Scientist: The target is the head-tail adaptor from Palleronia aestuarii: MKNVRLTRPLILERADRLPDGAGGFSETWEALGVLWADVAPRAGRQMAAPVATVSQMSYRIMVRGAPQSSPQRPVPGQRFRDGARVFHIRAVTEAAPLAHFLICFCDEEVAA

The starting minibinder is: QSEEEAYDAMMEAMDKLYARFKEKYGKQEAIEKAMEFFYKVMEKAEAKGLEEQEEQYEFMAKEIDEFLKNQ

Backbone model:
């Protein structure tokens, strides 16, 4: 991927844990905002799509770099959402030094 | 105007849109309404043949600002 195109809007969400009144917690998701992203399947195969060896659960989602103090900087444990599609963020790294981007390594949630 | 400046201008316009929708619809519904708005503007940009990211960001910012002025 030579050119990053941040043209797909995704909702960034964080988990909130609320007491459920029974000694446990329920989990809800709070929207933090919308980020413009480049969504690509995880690299690591010679043929990304036609041999069905590309994991449909793994993605690289690139967004513009943000200061660590930014409330909309993605961190592991958050998720991206696009309608019914949910991408859980497992790791975040900075793209070195030419691009000023964050690479979010995500797993897509399979709808039950 | 640089692509970075256009992106920042778009994000500032988006914040204004969110503030307006949050007061009207509540926080969660405001995000969904904003997404719907963004996709409609993206369709317009495609129809106009705007291919460069800077042009798309500038167009989005302009469309948001015009929407807010017409309220």
């Amino acid at each position: 991927m030579k050119n990053v195109r941040l043209t797909r809007p995704l909702i960034l969400e964080r988990a909130d844990r609320l007491p459920d009144g029974a000694g446990g917690f329920s989990e809800t998701w709070e929207a933090l905002g919308v980020l413009w992203a480049d969504v690509a399947p995880r690299a690591g195969r010679q043929m990304a799509a036609p041999v069905a060896t590309v994991s449909q659960m793994s993605y690289r989602i690139m967004v513009r770099g943000a200061p660590q103090s930014s409330p909309q900087r993605p961190v592991p444990g958050q998720r991206f959402r696009d309608g019914a599609r949910v991408f859980h963020i497992r790791a975040v790294t900075e793209a070195a030094p030419l691009a000023h981007f964050l690479i979010c390594f995500c797993d897509e949630e399979v709808a039950a | 105007q640089s692509e970075e400046e256009a992106y920042d201008a778009m994000m500032e316009a988006m914040d204004k849109l969110y503030a307006r929708f949050k007061e009207k619809y509540g926080k969660q519904e405001a995000i969904e309404k904003a997404m719907e708005f963004f996709y409609k503007v993206m369709e317009k940009a495609e129809a106009k043949g705007l291919e460069e990211q800077e042009e798309q960001y500038e167009f989005m910012a302009k469309e948001i600002d015009e929407f807010l002025k017409n309220q």

Colleague: Every structure and binding effect here is computed rather than measured.

Scientist: What does Gln53Lys do, in the binder's third helix?

Colleague: Predicted affinity falls sharply. Glutamine hydrogen-bonds to the backbone of target Val4 and Leu6 and rests against Arg5 and Thr7. Lysine keeps only the Val4 and Arg5 contacts, and binder Tyr7 leaves target Trp36. With nothing replacing them, these losses may explain the fall.

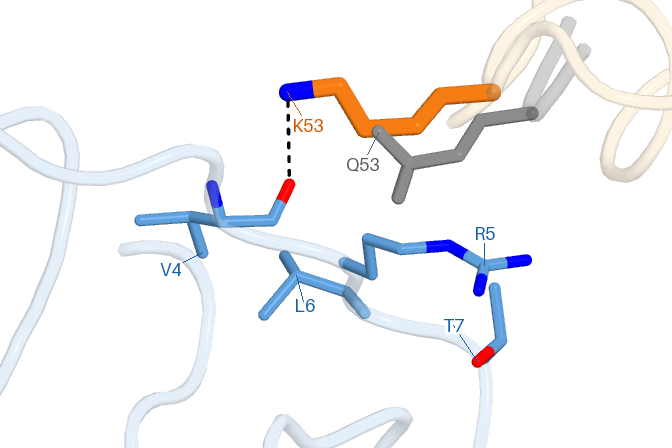
Gln53Lys beside target Val4, Arg5, Leu6 and Thr7, with the old side chain gray, the new orange and the target blue. Here and below, any dashes link polar atoms that lie close in one sampled model; the description keeps to bonds found in a majority of the models.

Scientist: And Glu51Tyr, in the loop before that helix?

Colleague: It ranks about the same, so the incumbent, our best design so far, stays. Either residue bonds to target Arg5 through its own backbone, which probably makes the side chain secondary.

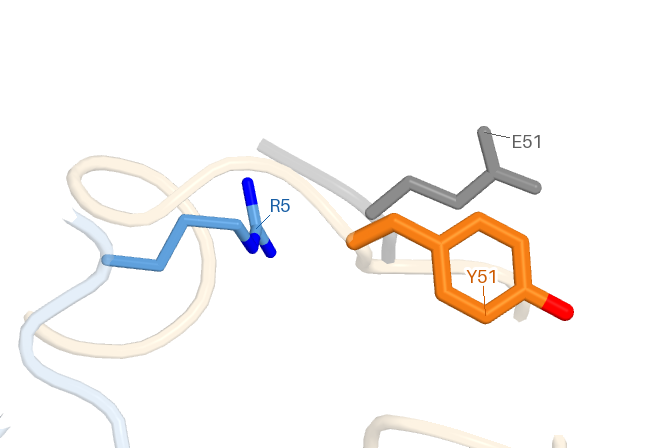
Glu51Tyr beside target Arg5.

Scientist: How about Asp8Lys/Gln28Glu, in the first and second helices?

Colleague: The calculation strongly disfavors it. Binder Asp8 forms a salt bridge with target Arg64, while Gln28 only grazes target Glu30 and Ala31. The variant cannot be placed reliably. Both mutations could bring like charges together, but their effects aren't separated.

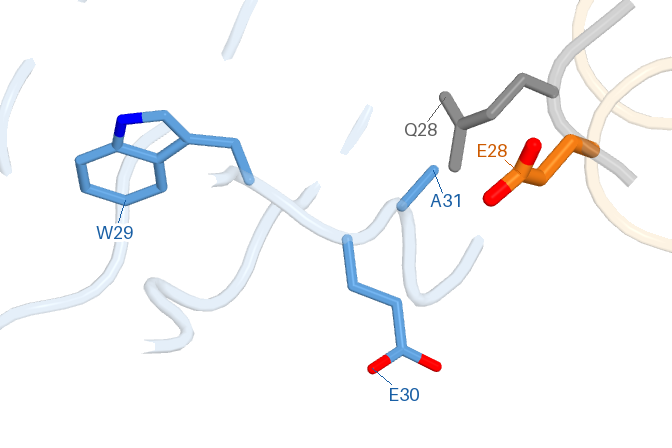
Gln28Glu near target Trp29, Glu30 and Ala31.

Scientist: What about Tyr39Phe/Met60Ala, in the second and third helices?

Colleague: It ranks far worse, and its binding geometry is uncertain. In the incumbent, Tyr39 lies against target Pro9 and hydrogen-bonds to Asp82, while Met60 touches target Trp36. Phenylalanine lacks the bonding hydroxyl and alanine lacks methionine's reach; either loss could matter.

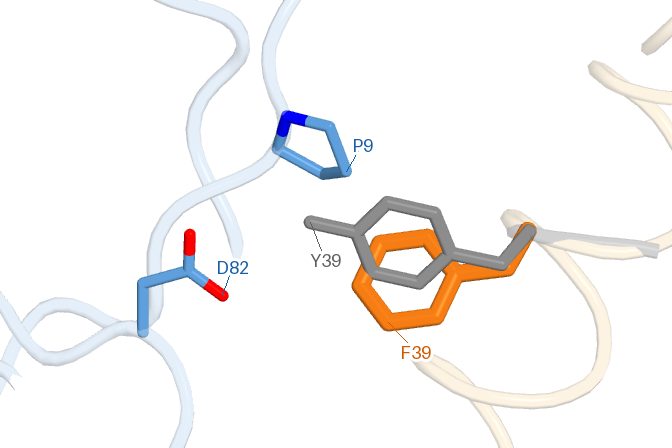
Tyr39Phe laid onto the earlier design's pose, with target Pro9 and Asp82.

Scientist: And Met10Leu, in the first helix?

Colleague: Predicted affinity falls steeply. Binder Met10 sits against target Trp36, and no dependable arrangement emerges with leucine. Both are hydrophobic, so the fit may depend on methionine's flexible, unbranched shape.

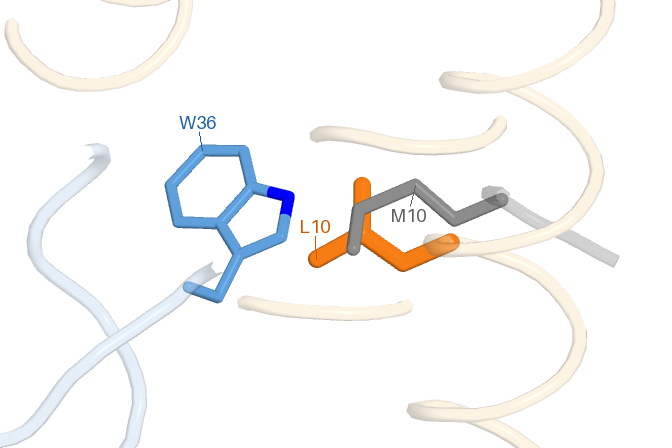
Met10Leu beside target Trp36.

Scientist: What happens with Met14Ser/Phe38Val, in the first and second helices?

Colleague: That step ranks worse. Both original side chains cover target Val34 and Trp36. Serine hardly reaches Trp36, and valine touches target Pro9 and Trp36 but misses Val34. Binder Tyr18 gains contacts with target Ala31 and Gly33, apparently too little to offset the thinner coverage.

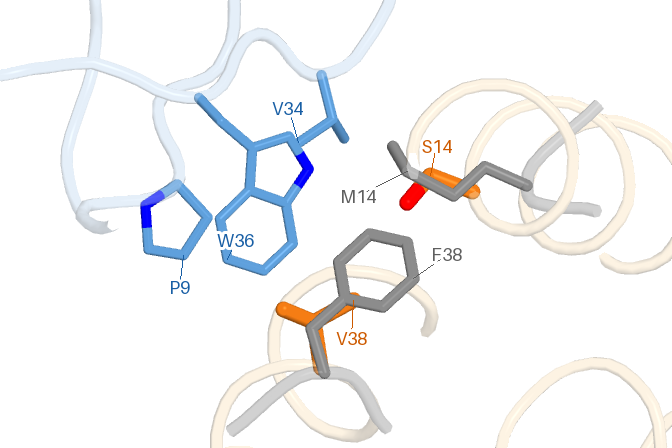
Met14Ser/Phe38Val with target Pro9, Val34 and Trp36.

Scientist: And Met14Gln by itself?

Colleague: Predicted affinity rises, making this the incumbent. Methionine's nonpolar contacts give way to hydrogen bonds with target Trp36 and the backbone of Val34. Glutamine seems long enough to satisfy polar groups on this strand that serine cannot reach.

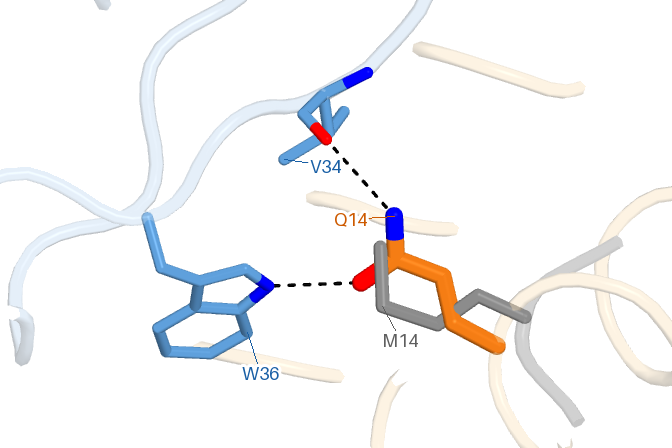
Met14Gln beside target Val34 and Trp36.

Scientist: From there, what does Met35Leu/Asp65Glu do, in the second and third helices?

Colleague: It is disfavored by the calculation. Leucine retains methionine's contacts with target Pro9 and Ile11 but loses Val34. Binder Phe38 also leaves Pro9, and Tyr39 loses its bond to target Asp82. Position 65 makes no lasting contact either way, so I suspect the leucine, though it isn't isolated.

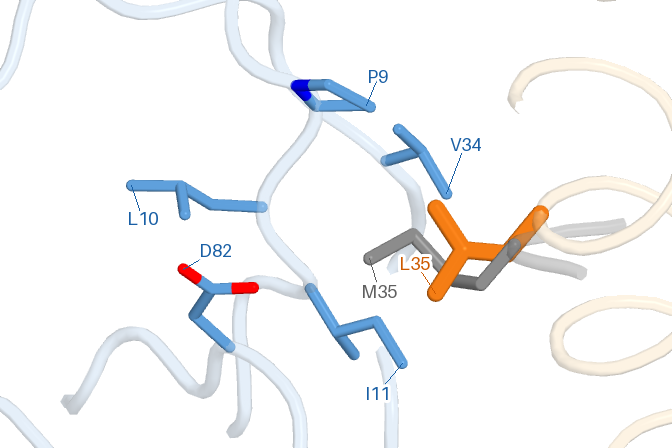
Met35Leu among target Pro9, Leu10, Ile11, Val34 and Asp82.

Scientist: How does Tyr7Glu/Asp8Asn fare, in the first helix?

Colleague: It ranks worse. The salt bridge to target Arg64 moves from binder position 8 to 7, while tyrosine's contacts with target Leu6 and Trp36 vanish. Binder Gln14 also loses its bond to target Val34, and Tyr39 leaves target Pro9. Relocating the charge apparently cannot repay those losses.

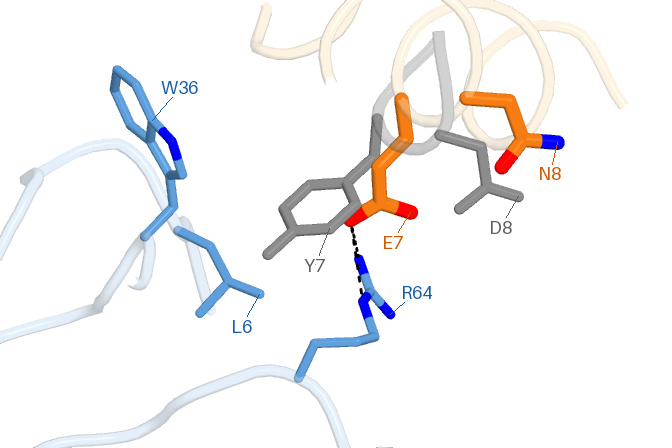
Tyr7Glu/Asp8Asn with target Leu6, Trp36 and Arg64.

Scientist: And Gln53Lys/Gln56Phe, both in the third helix?

Colleague: The calculation favors it, and both mutations carry forward. Lysine again gives up target Leu6 and Thr7, but now hydrogen-bonds to Asn3 as well as the Val4 backbone. Binder Gln56 only skims target Arg5 and Thr7, whereas phenylalanine settles against Thr7 and Trp36, although binder Met42 loses its Trp36 contact. Since Gln53Lys alone ranks far worse, the added ring plausibly drives the gain, but the background now also includes Gln14.

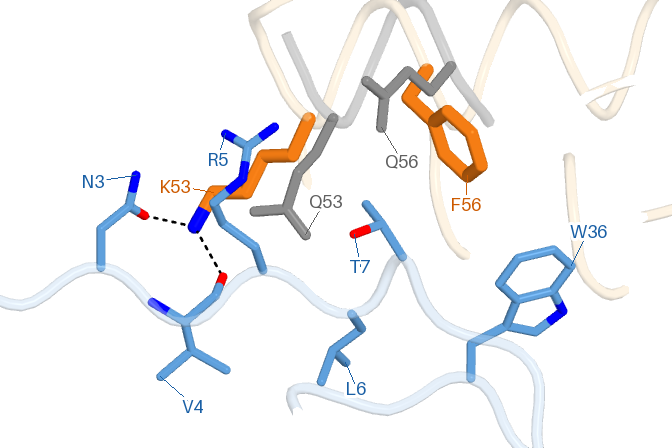
Gln53Lys/Gln56Phe with target Asn3 through Thr7 and Trp36.

Scientist: What about Ala34Leu/Tyr39Lys, in the second helix?

Colleague: This ranks better and becomes the incumbent. Binder Leu34 reaches target Val34, where alanine has no steady partner. Lysine replaces tyrosine's contact with target Pro9 and hydrogen bond to Asp82 with a salt bridge to Asp82. Elsewhere, binder Glu4 pairs with target Arg64, and binder Lys27 and Gln28 touch target Leu32 and Glu30, respectively. Both hydrophobic reach and charge pairing could contribute.

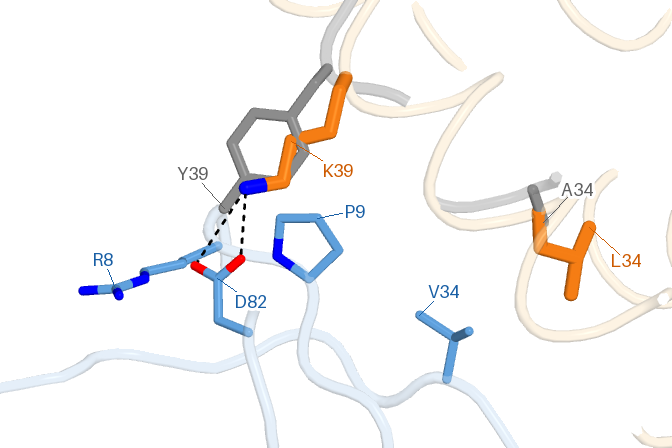
Ala34Leu/Tyr39Lys with target Arg8, Pro9, Val34 and Asp82.

Scientist: What comes of Gln14His/Met35Asp, in the first and second helices?

Colleague: Predicted affinity is essentially unchanged, and neither is kept. Histidine still bonds to target Trp36 but simply leans on Val34. Of methionine's partners, target Pro9, Leu10, Ile11 and Val34, aspartate keeps only Ile11. The contacts don't explain why that is tolerated, and it weakens my suspicion of the earlier leucine.

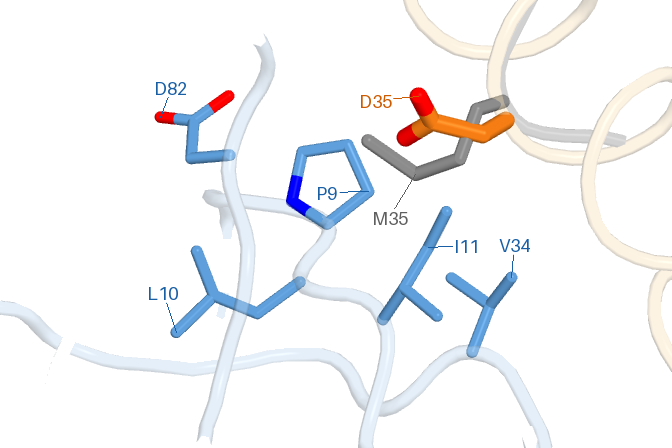
Met35Asp among target Pro9, Leu10, Ile11, Val34 and Asp82.

Scientist: And Phe38Met, in the second helix?

Colleague: The calculation has no clear preference, so phenylalanine stays. Methionine keeps target Trp36 but loses Pro9 and Val34. Other binder residues also cover those two, which may cushion the change.

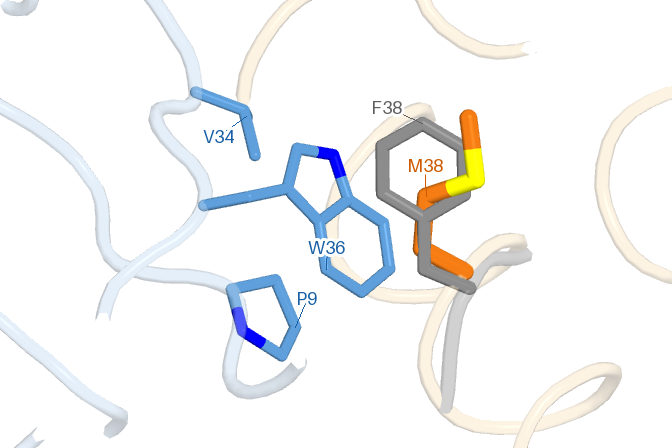
Phe38Met beside target Pro9, Val34 and Trp36.

Scientist: How about Tyr7Phe/Lys53Pro, in the first and third helices?

Colleague: It ranks level with the incumbent, which stays. Phenylalanine preserves contacts with target Leu6 and Arg64 and adds Trp36. Proline touches target Arg5 but drops the bonds to Asn3 and Val4. The effects may cancel, or those bonds may matter less with binder Phe56 present.

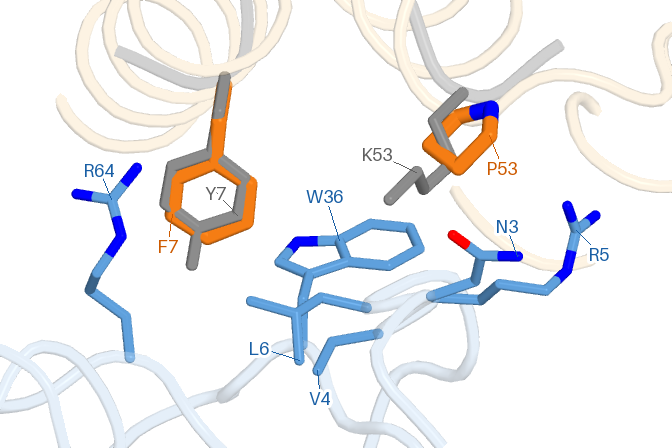
Tyr7Phe/Lys53Pro with target Asn3 through Leu6, Trp36 and Arg64.

Scientist: What does Met10Tyr/Lys27Arg do, in the first and second helices?

Colleague: Predicted affinity falls a long way. Binder position 10 trades target Trp36 for Thr7, bonding to its backbone. Position 27 trades a salt bridge with target Glu30 for a bond to the Leu32 backbone. The whole binder shifts, and its Glu4 and Asp8 lose their bridges to target Arg64. Alongside Met10Leu, this suggests a shape requirement at position 10, though arginine may contribute.

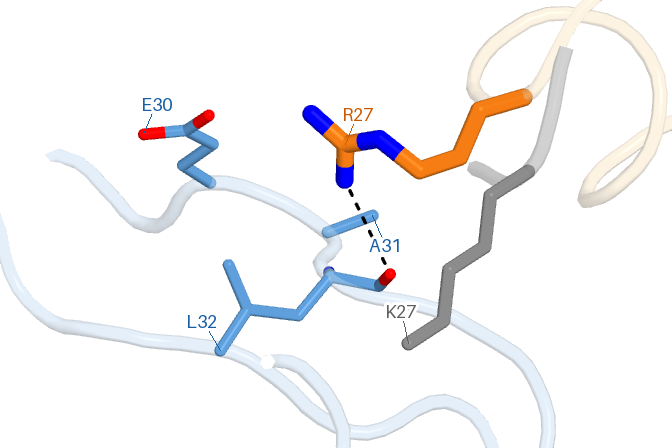
Lys27Arg near target Glu30, Ala31 and Leu32, with the old binder laid onto the new pose.

Scientist: And Glu4Asp/Asp8Gln, in the first helix?

Colleague: The ranking hardly moves, and the incumbent stays. Aspartate at position 4 keeps the bridge to target Arg64 but lacks glutamate's bond to His100, while glutamine only brushes Arg64. One acidic partner may be enough.

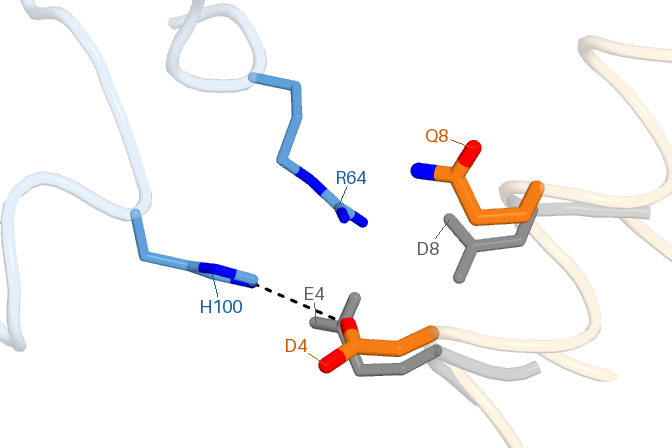
Glu4Asp/Asp8Gln with target Arg64 and His100.

Scientist: Which design is best overall?

Colleague: The one carrying Met14Gln/Ala34Leu/Tyr39Lys/Gln53Lys/Gln56Phe. It ranks far better than the start and has a confidently predicted interface: QSEEEAYDAMMEAQDKLYARFKEKYGKQEAIEKLMEFFKKVMEKAEAKGLEEKEEFYEFMAKEIDEFLKNQ

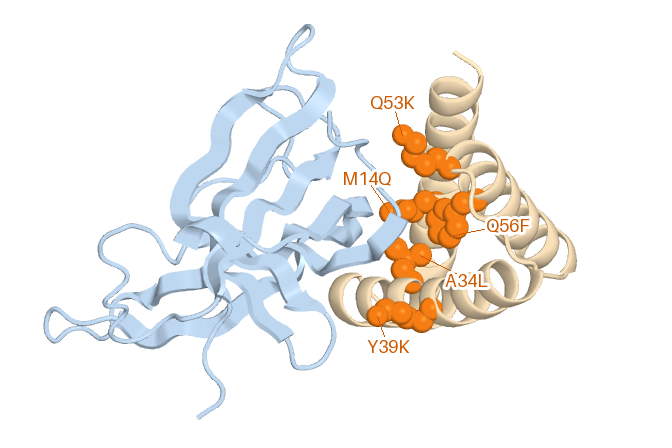
The final complex, with the target pale blue, the binder pale orange and side chains differing from the start as orange spheres.

Scientist: So what does this target want from a binder?

Colleague: The predictions favor hydrophobic cover around target Trp36, supplied by binder Met10, Phe38, Met42, Phe56 and Met60, extending toward target Ile11 and Val34 through binder Ile31, Leu34 and Met35. Within that patch, they favor a hydrogen-bonding side chain at binder position 14, such as glutamine.

Around it, they favor complementary charges: an acid at binder position 4 or 8 for target Arg64, and binder Lys27, Glu32 and Lys39 for target Glu30, Arg81 and Asp82, respectively. Binder positions 51, 53 and 57 hold the target's N-terminal loop, with an aromatic ring at position 7 against target Leu6.

Some variation is tolerated, including tyrosine at 51 and methionine at 38. The predictions argue against replacing binder Met10 or introducing Lys53 without Phe56. Less certainly, because the mutations come in pairs, they also discourage very small side chains around target Trp36 and like charges facing each other.